# Side-chain substitutions in a minibinder against a HIT family protein

The target was a HIT family protein from a Candidatus Woesearchaeota archaeon.

Target sequence: MKENECLFCRLISDRTIILKQSKSFYTIYDISPVNLGHCLIIAKRHVISFFDLSDEESLDLFHLIKELKKSLDDQFSPNGYNIGVNEGKSAGRTVEHLILHLIPRYNGDVINPAGGIRNILKYKG

Starting binder: QRSFEDEFAYLFGLFKAILMIQEMLAEYIRRFRAGDDIEEVMRRVRADFQRMAAENNIDDEDFEEVAEKIMEQLRRILEARQ

Predicted structure:
Amino acid sequence: MKENECLFCRLISDRTIILKQSKSFYTIYDISPVNLGHCLIIAKRHVISFFDLSDEESLDLFHLIKELKKSLDDQFSPNGYNIGVNEGKSAGRTVEHLILHLIPRYNGDVINPAGGIRNILKYKG
Amino acid sequence: QRSFEDEFAYLFGLFKAILMIQEMLAEYIRRFRAGDDIEEVMRRVRADFQRMAAENNIDDEDFEEVAEKIMEQLRRILEARQ
Repeated sequence: MKENECLFCRLISDRTIILKQSKSFYTIYDISPVNLGHCLIIAKRHVISFFDLSDEESLDLFHLIKELKKSLDDQFSPNGYNIGVNEGKSAGRTVEHLILHLIPRYNGDVINPAGGIRNILKYKG
Repeated sequence: QRSFEDEFAYLFGLFKAILMIQEMLAEYIRRFRAGDDIEEVMRRVRADFQRMAAENNIDDEDFEEVAEKIMEQLRRILEARQ
């Protein structure tokens, strides 16, 4: 997919929606949030796979996530976070552009939160 | 024909709308921390959603359902902090 035809390459062109950014990433709120404060962390380069990030990009990403968490702590006071990426179609990727999710969690947002990320699979015996 | 620019404009509008909503909710959480009563906060949030619907001529049941889910989640957050 060409960069000039990718919506996520273009979203940074108008900074009015951007929460925070770094050298290699920008952040926005998810338009379909699962909890208050649900953010997307989006690569500025048209890269699809999390595993194609350079070492510099990876370190930059880690620092931005920490800055974003501090801001969300201040604004929403969540009790915890899930962070993840849908790497590949079998993991639910729907967009050919690298997007990470930072999802604030609040006590009582589900009945039993134990297991966390494991709950993306419902049938495990 | 629907162009990439038309799709971009639509999507960008959605991101602007969610930014406004999330900032409104963050503001009310801050007011609660500053001492506002939880029932007063919830009343103001409901009024803001009602105003947003009126100003945009929205009588869509889906909007009301989404607004109520958001308000319930906000109440849970505020009650957990009391």

Every structure and effect described here came from computational prediction, not measurement.

## 1. F12H and I18Y

Together, F12H and I18Y were predicted to be unfavorable for binding, so the starting design remained the reference. In binder helix 1, H12 gained a hydrogen bond to target D14 but lost the phenylalanine's contact with target I17. Binder I18 had nestled against target Y29, D30, I31 and P33. Tyrosine hydrogen-bonded to the target I31 backbone but gave up Y29 and D30. The new bonds may not have repaid the lost packing.

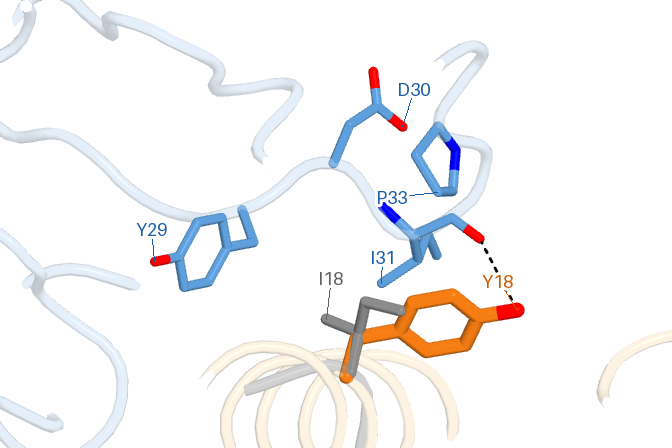
I18Y, with the old side chain gray, the new one orange, and target Y29, D30, I31 and P33 blue. In every panel, a dashed line is a polar contact in that particular model; the text goes by what most predictions agree on, which may be fewer bonds.

## 2. Q22R and I77V

With Q22R and I77V introduced, binding was expected to weaken greatly, and neither was kept. Binder Q22 had rested on target Y29 and hydrogen-bonded to the target G37 backbone, while I77, in binder helix 3, met target L36 and Y106. The variant could not be placed reliably on the target, leaving no new contacts to interpret. A long, charged arginine may have fitted poorly at position 22.

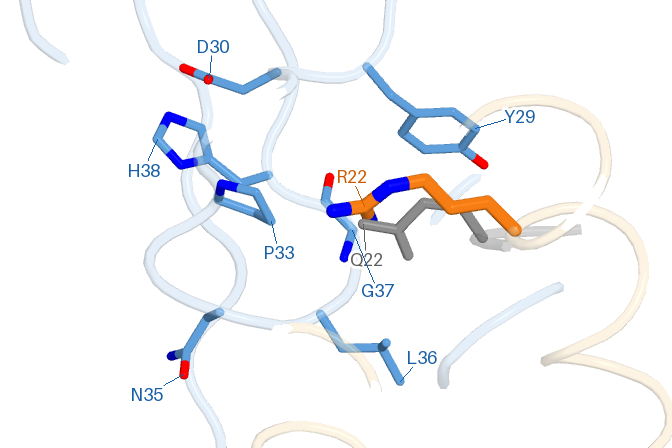
Q22R with target Y29, P33, L36, G37 and H38.

## 3. L11Q and A26V

Modeled here were L11Q and A26V, which appeared to impair binding and were dropped. Glutamine at binder position 11 lost the leucine's hydrophobic contact with target L7, while V26 met target Q75 and F76 as alanine had. The binder also shifted, its F4 leaving target C6 and L7 and its F8 leaving target L11. This suggested a looser hold at the start of helix 1.

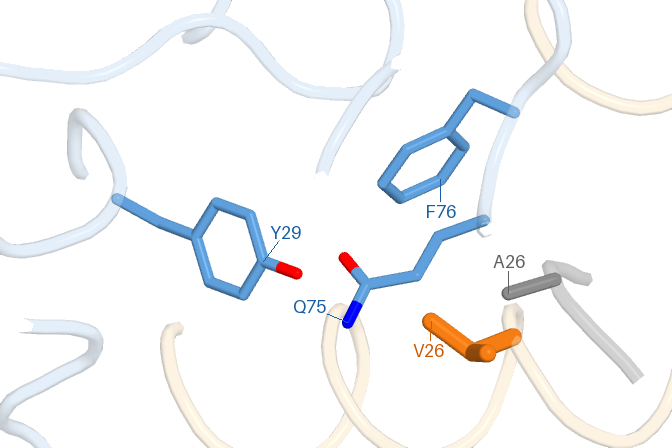
A26V beside target Y29, Q75 and F76.

## 4. L14I and R81W

L14I with R81W was computed to be unfavorable for binding, and the reference stood. Binder I14 retained the contact with target I31. Binder R81 had hydrogen-bonded to the target S77 backbone, whereas tryptophan found no lasting partner. That loss may have contributed, although packing elsewhere was also rearranged.

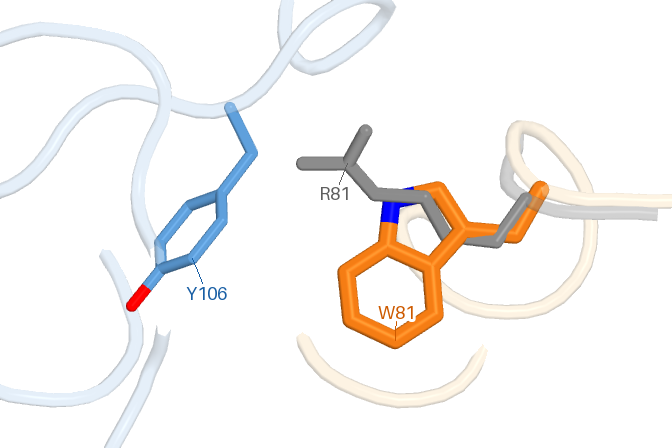
R81W near target Y106, with the old binder overlaid on the new pose.

## 5. L11Y and F12Y

When L11Y and F12Y were introduced, predicted binding improved, and this variant became the reference. Binder Y11 kept the contact with target L7 and also reached target I31. Binder Y12 preserved the ring's packing against target D14 and I17 and added a hydrogen bond to D14. Unlike the earlier histidine, it made that bond without sacrificing target I17, though either tyrosine could have driven the gain.

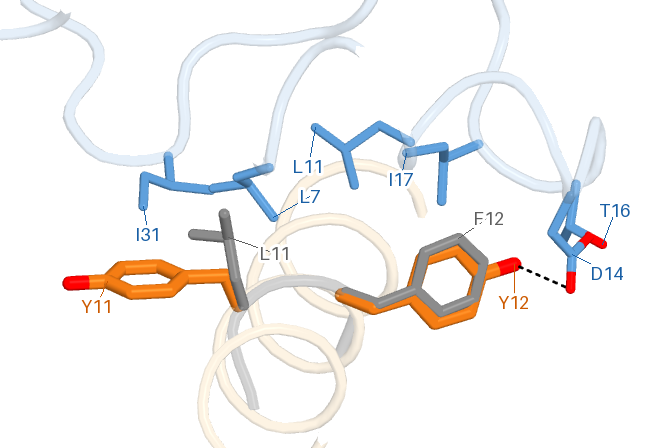
F12Y and L11Y among target L7, L11, D14, I17 and I31.

## 6. Y12L, I18T and Q22M

As modeled, Y12L, I18T and Q22M left binding about the same and were not carried forward. Binder L12 lost the hydrogen bond to target D14, and the smaller T18 touched only target I31. Binder M22 traded glutamine's hydrogen bond for broader packing across target Y29, P33, L36, G37 and F76. Gains and losses may have canceled.

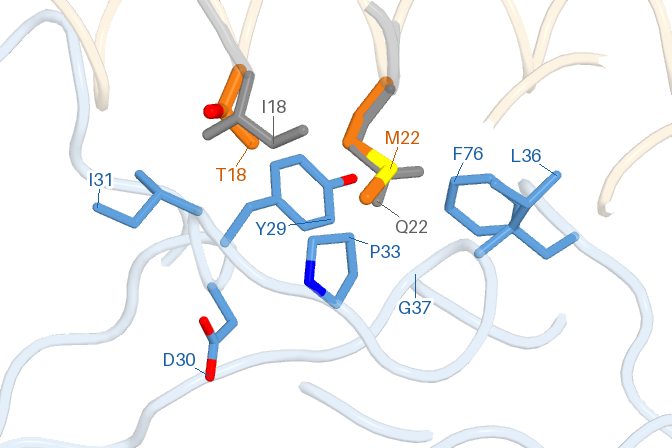
Q22M and I18T with target Y29, I31, P33, L36, G37 and F76.

## 7. E5Q, I18F and A26N

The combination of E5Q, I18F and A26N was unfavorable for predicted binding and was discarded. Removing the charge from binder E5 eliminated its salt bridge with target R10. Binder F18, like tyrosine before it, lost target Y29 and D30, suggesting that rings suited this spot less well than isoleucine. Binder N26 still met target Q75 and F76.

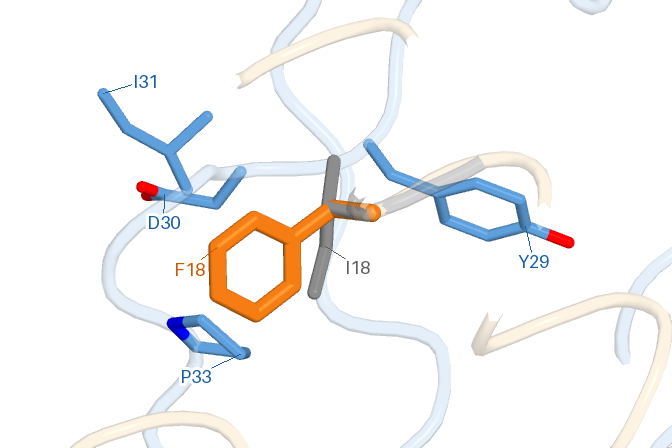
I18F beside target Y29, D30, I31 and P33.

## 8. Q73H and R81N

With Q73H and R81N in helix 3, binding was expected to stay about the same, so the reference was unchanged. Binder H73 kept a hydrogen bond to target N35 and met target D109, but lost glutamine's contacts with target V34 and L36. Binder N81 gave up the bond to target S77 and only grazed target N79 and N107. Arginine therefore seemed replaceable, at least in this pairing.

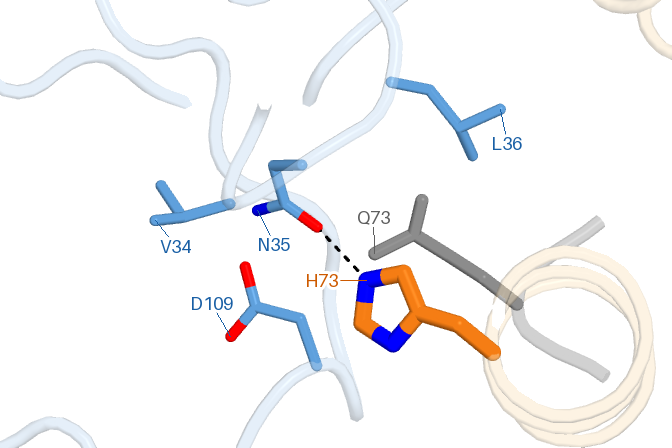
Q73H with target V34, N35, L36 and D109.

## 9. A26D and R33K

This variant carried A26D and R33K, which severely impaired modeled binding and were rejected. Binder A26 had sat against target Q75 and F76, but aspartate merely brushed Q75. Binder R33, in a loop, had hydrogen-bonded to target S77 and the target D74 backbone, and lysine kept neither bond. Placing a charge beside a hydrophobic ring and losing arginine's hydrogen-bond donors were both plausible costs.

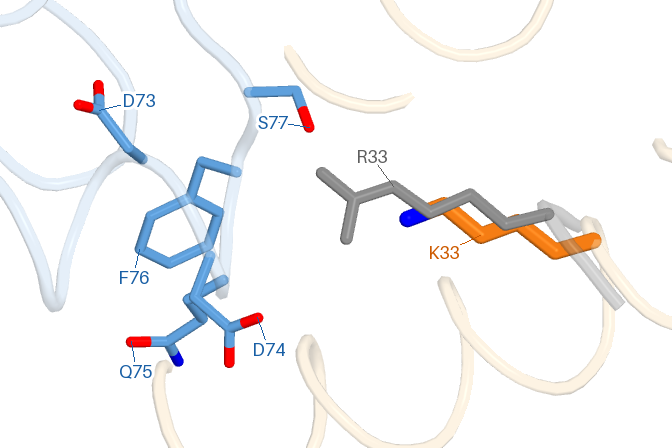
R33K near target D74, Q75, F76 and S77.

## 10. V66S and I77V

V66S and I77V were predicted to be favorable for binding, and both entered the reference. Binder V66 had made no consistent contact, whereas serine lay against target S32 and P33. Binder V77 kept target Y106 but released target L36, and binder I70 gained target P33. Smaller side chains may have let helix 3 settle against this target loop. The result also cast suspicion on Q22R in variant 2.

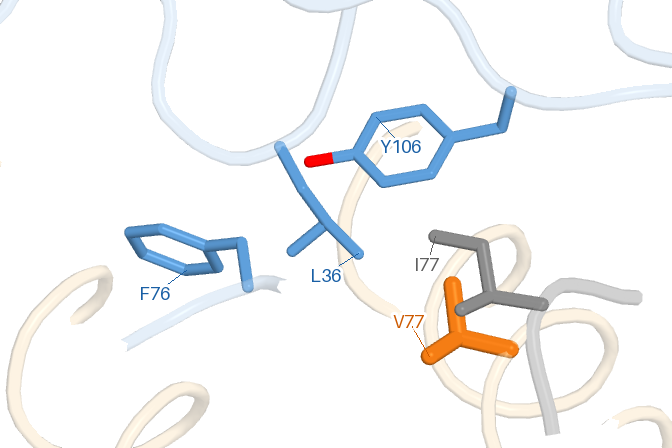
I77V with target L36, F76 and Y106.

## 11. Q22M and I70T

Once Q22M and I70T were introduced, computed binding weakened, and the pair was set aside. Binder M22 again exchanged a hydrogen bond for wider packing. Binder I70 had leaned on target P33, N35 and L36, while the smaller, polar threonine only skimmed P33 and L36. That lost hydrophobic coverage looked the likelier cause.

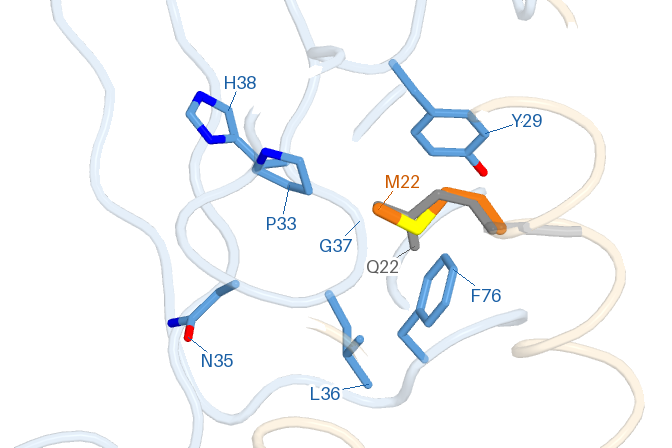
Q22M among target Y29, P33, L36, G37 and F76.

## 12. Q22M, I29L and L74F

Modeled together, Q22M, I29L and L74F appeared to enhance binding, giving a new reference. Binder M22 covered target Y29, P33, L36 and G37, this time with binder I18 and I70 both intact. Binder L29 retained the contact with target F76, and F74 rested against target L36, which leucine had scarcely reached. Fuller nonpolar packing around the target loop probably helped, but no substitution was tested alone.

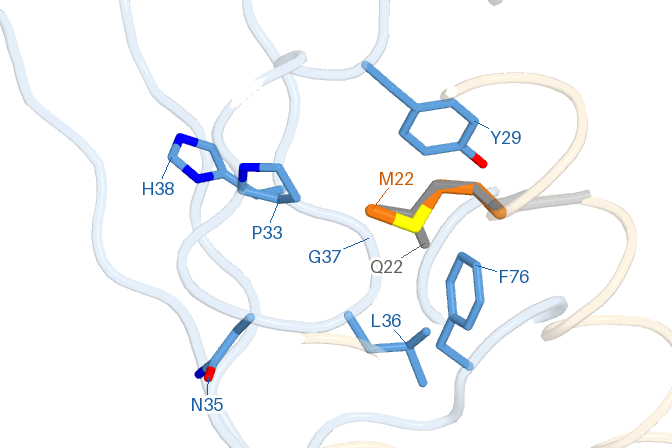
Q22M with target Y29, P33, N35, L36 and G37.

## 13. F8D, F15V and I70Y

F8D, F15V and I70Y were predicted to be highly unfavorable for binding and were not kept. Binder D8 formed a salt bridge with target R10 but lost target L11, and binder V15 lost target L11 and I31. Binder F4 also came away from target C6, L7 and R10. Binder Y70 gained a hydrogen bond to the target D30 backbone while losing target N35. The new polar contacts apparently could not replace the aromatic packing of helix 1.

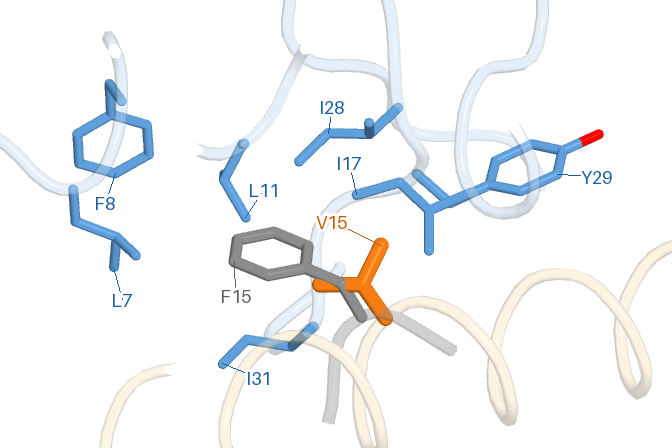
F15V among target L11, I17, I28 and I31.

## 14. Y12L, F15Y and A26Y

With Y12L, F15Y and A26Y, binding was expected to remain much the same, and the reference stayed. Binder Y15 preserved phenylalanine's contacts with target L11, I17, I28 and I31, and binder Y26 met target Q75 as well as F76. Binder L12 lost the hydrogen bond to target D14 but reached target L11. Meanwhile, binder K16 formed a salt bridge with target D14, possibly compensating.

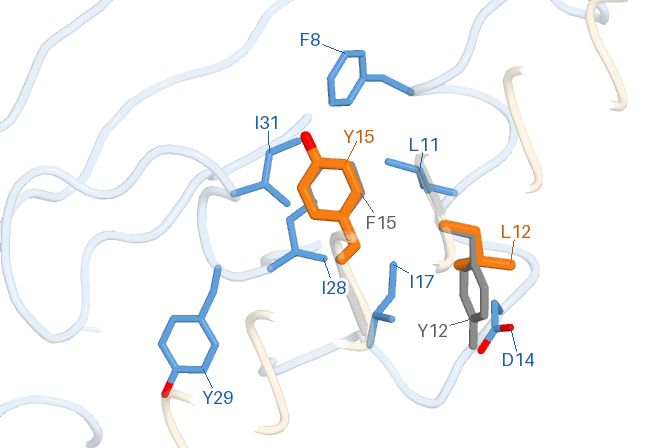
F15Y and Y12L with target L11, D14, I17, I28 and I31.

## 15. Y12L and L19G

In the model, Y12L with L19G appeared to leave binding essentially unaffected, and neither was adopted. Binder L12 and K16 behaved as in variant 14. Glycine removed most of binder L19's contact with target Y29, but binder E23 gained hydrogen bonds to target Y29 and Q75, which may have offset the loss.

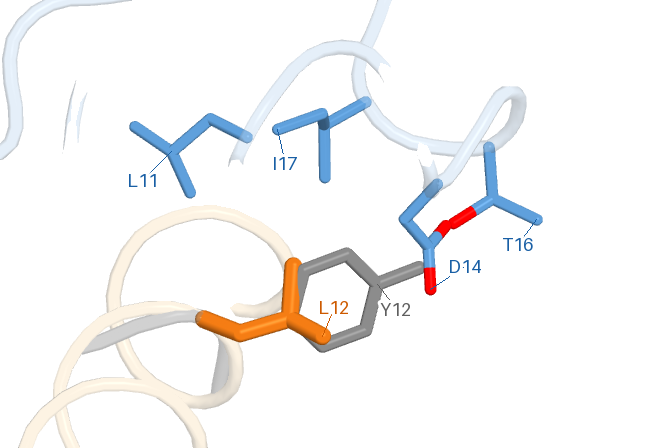
Y12L beside target L11, D14, T16 and I17.

## 16. I18L, F74I and R81S

I18L, F74I and R81S were computed to be strongly unfavorable for binding and were discarded. Binder L18 lost target D30 and P33, I74 still touched target L36, and S81 lost arginine's hydrogen bonds to the backbone of target F76 and S77. Binder M22 also slipped off target P33 and G37. Even altered branching at position 18 may have disturbed the fit, although the causes could not be separated.

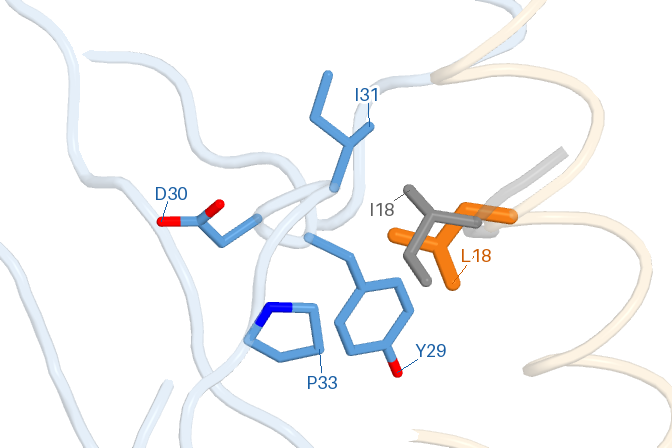
I18L with target Y29, D30, I31 and P33.

## What the predictions favored

The best design was variant 12, carrying L11Y, F12Y, Q22M, I29L, V66S, L74F and I77V. Its interface was confidently modeled, and its predicted binding was far better than the starting binder's.

Final binder: QRSFEDEFAYYYGLFKAILMIMEMLAEYLRRFRAGDDIEEVMRRVRADFQRMAAENNIDDEDFEESAEKIMEQFRRVLEARQ

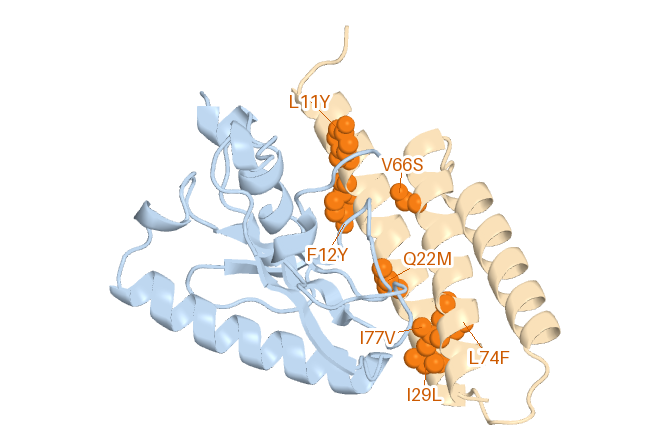
The final complex, with the target pale blue, the binder pale orange and side chains changed from the start as orange spheres.

The predictions favored a largely hydrophobic face on binder helix 1, although substitutions always came in groups, so individual preferences remained inferences. Aromatic residues at binder positions 4, 8, 11 and 15 covered the patch around target L7, L11, I17 and I31. Binder E5 paired with target R10 and binder Y12 with target D14, though leucine was tolerated at 12.

Along target Y29 to G37, the favored binder residues were isoleucine at 18 and 70, methionine at 22 and phenylalanine at 74. Binder A26 and L29 covered target F76, V77 met target Y106, and R81 bonded to the target backbone. Serine at binder position 66 arrived with an improvement but made no steady contact in the final complex.

The predictions argued against charges at binder positions 22 and 26, aromatic rings or leucine at 18, and small or polar aliphatic replacements at 8, 11, 15 and 70. They also suggested caution in replacing binder R33 or R81. New hydrogen bonds seemed most useful when the surrounding packing survived.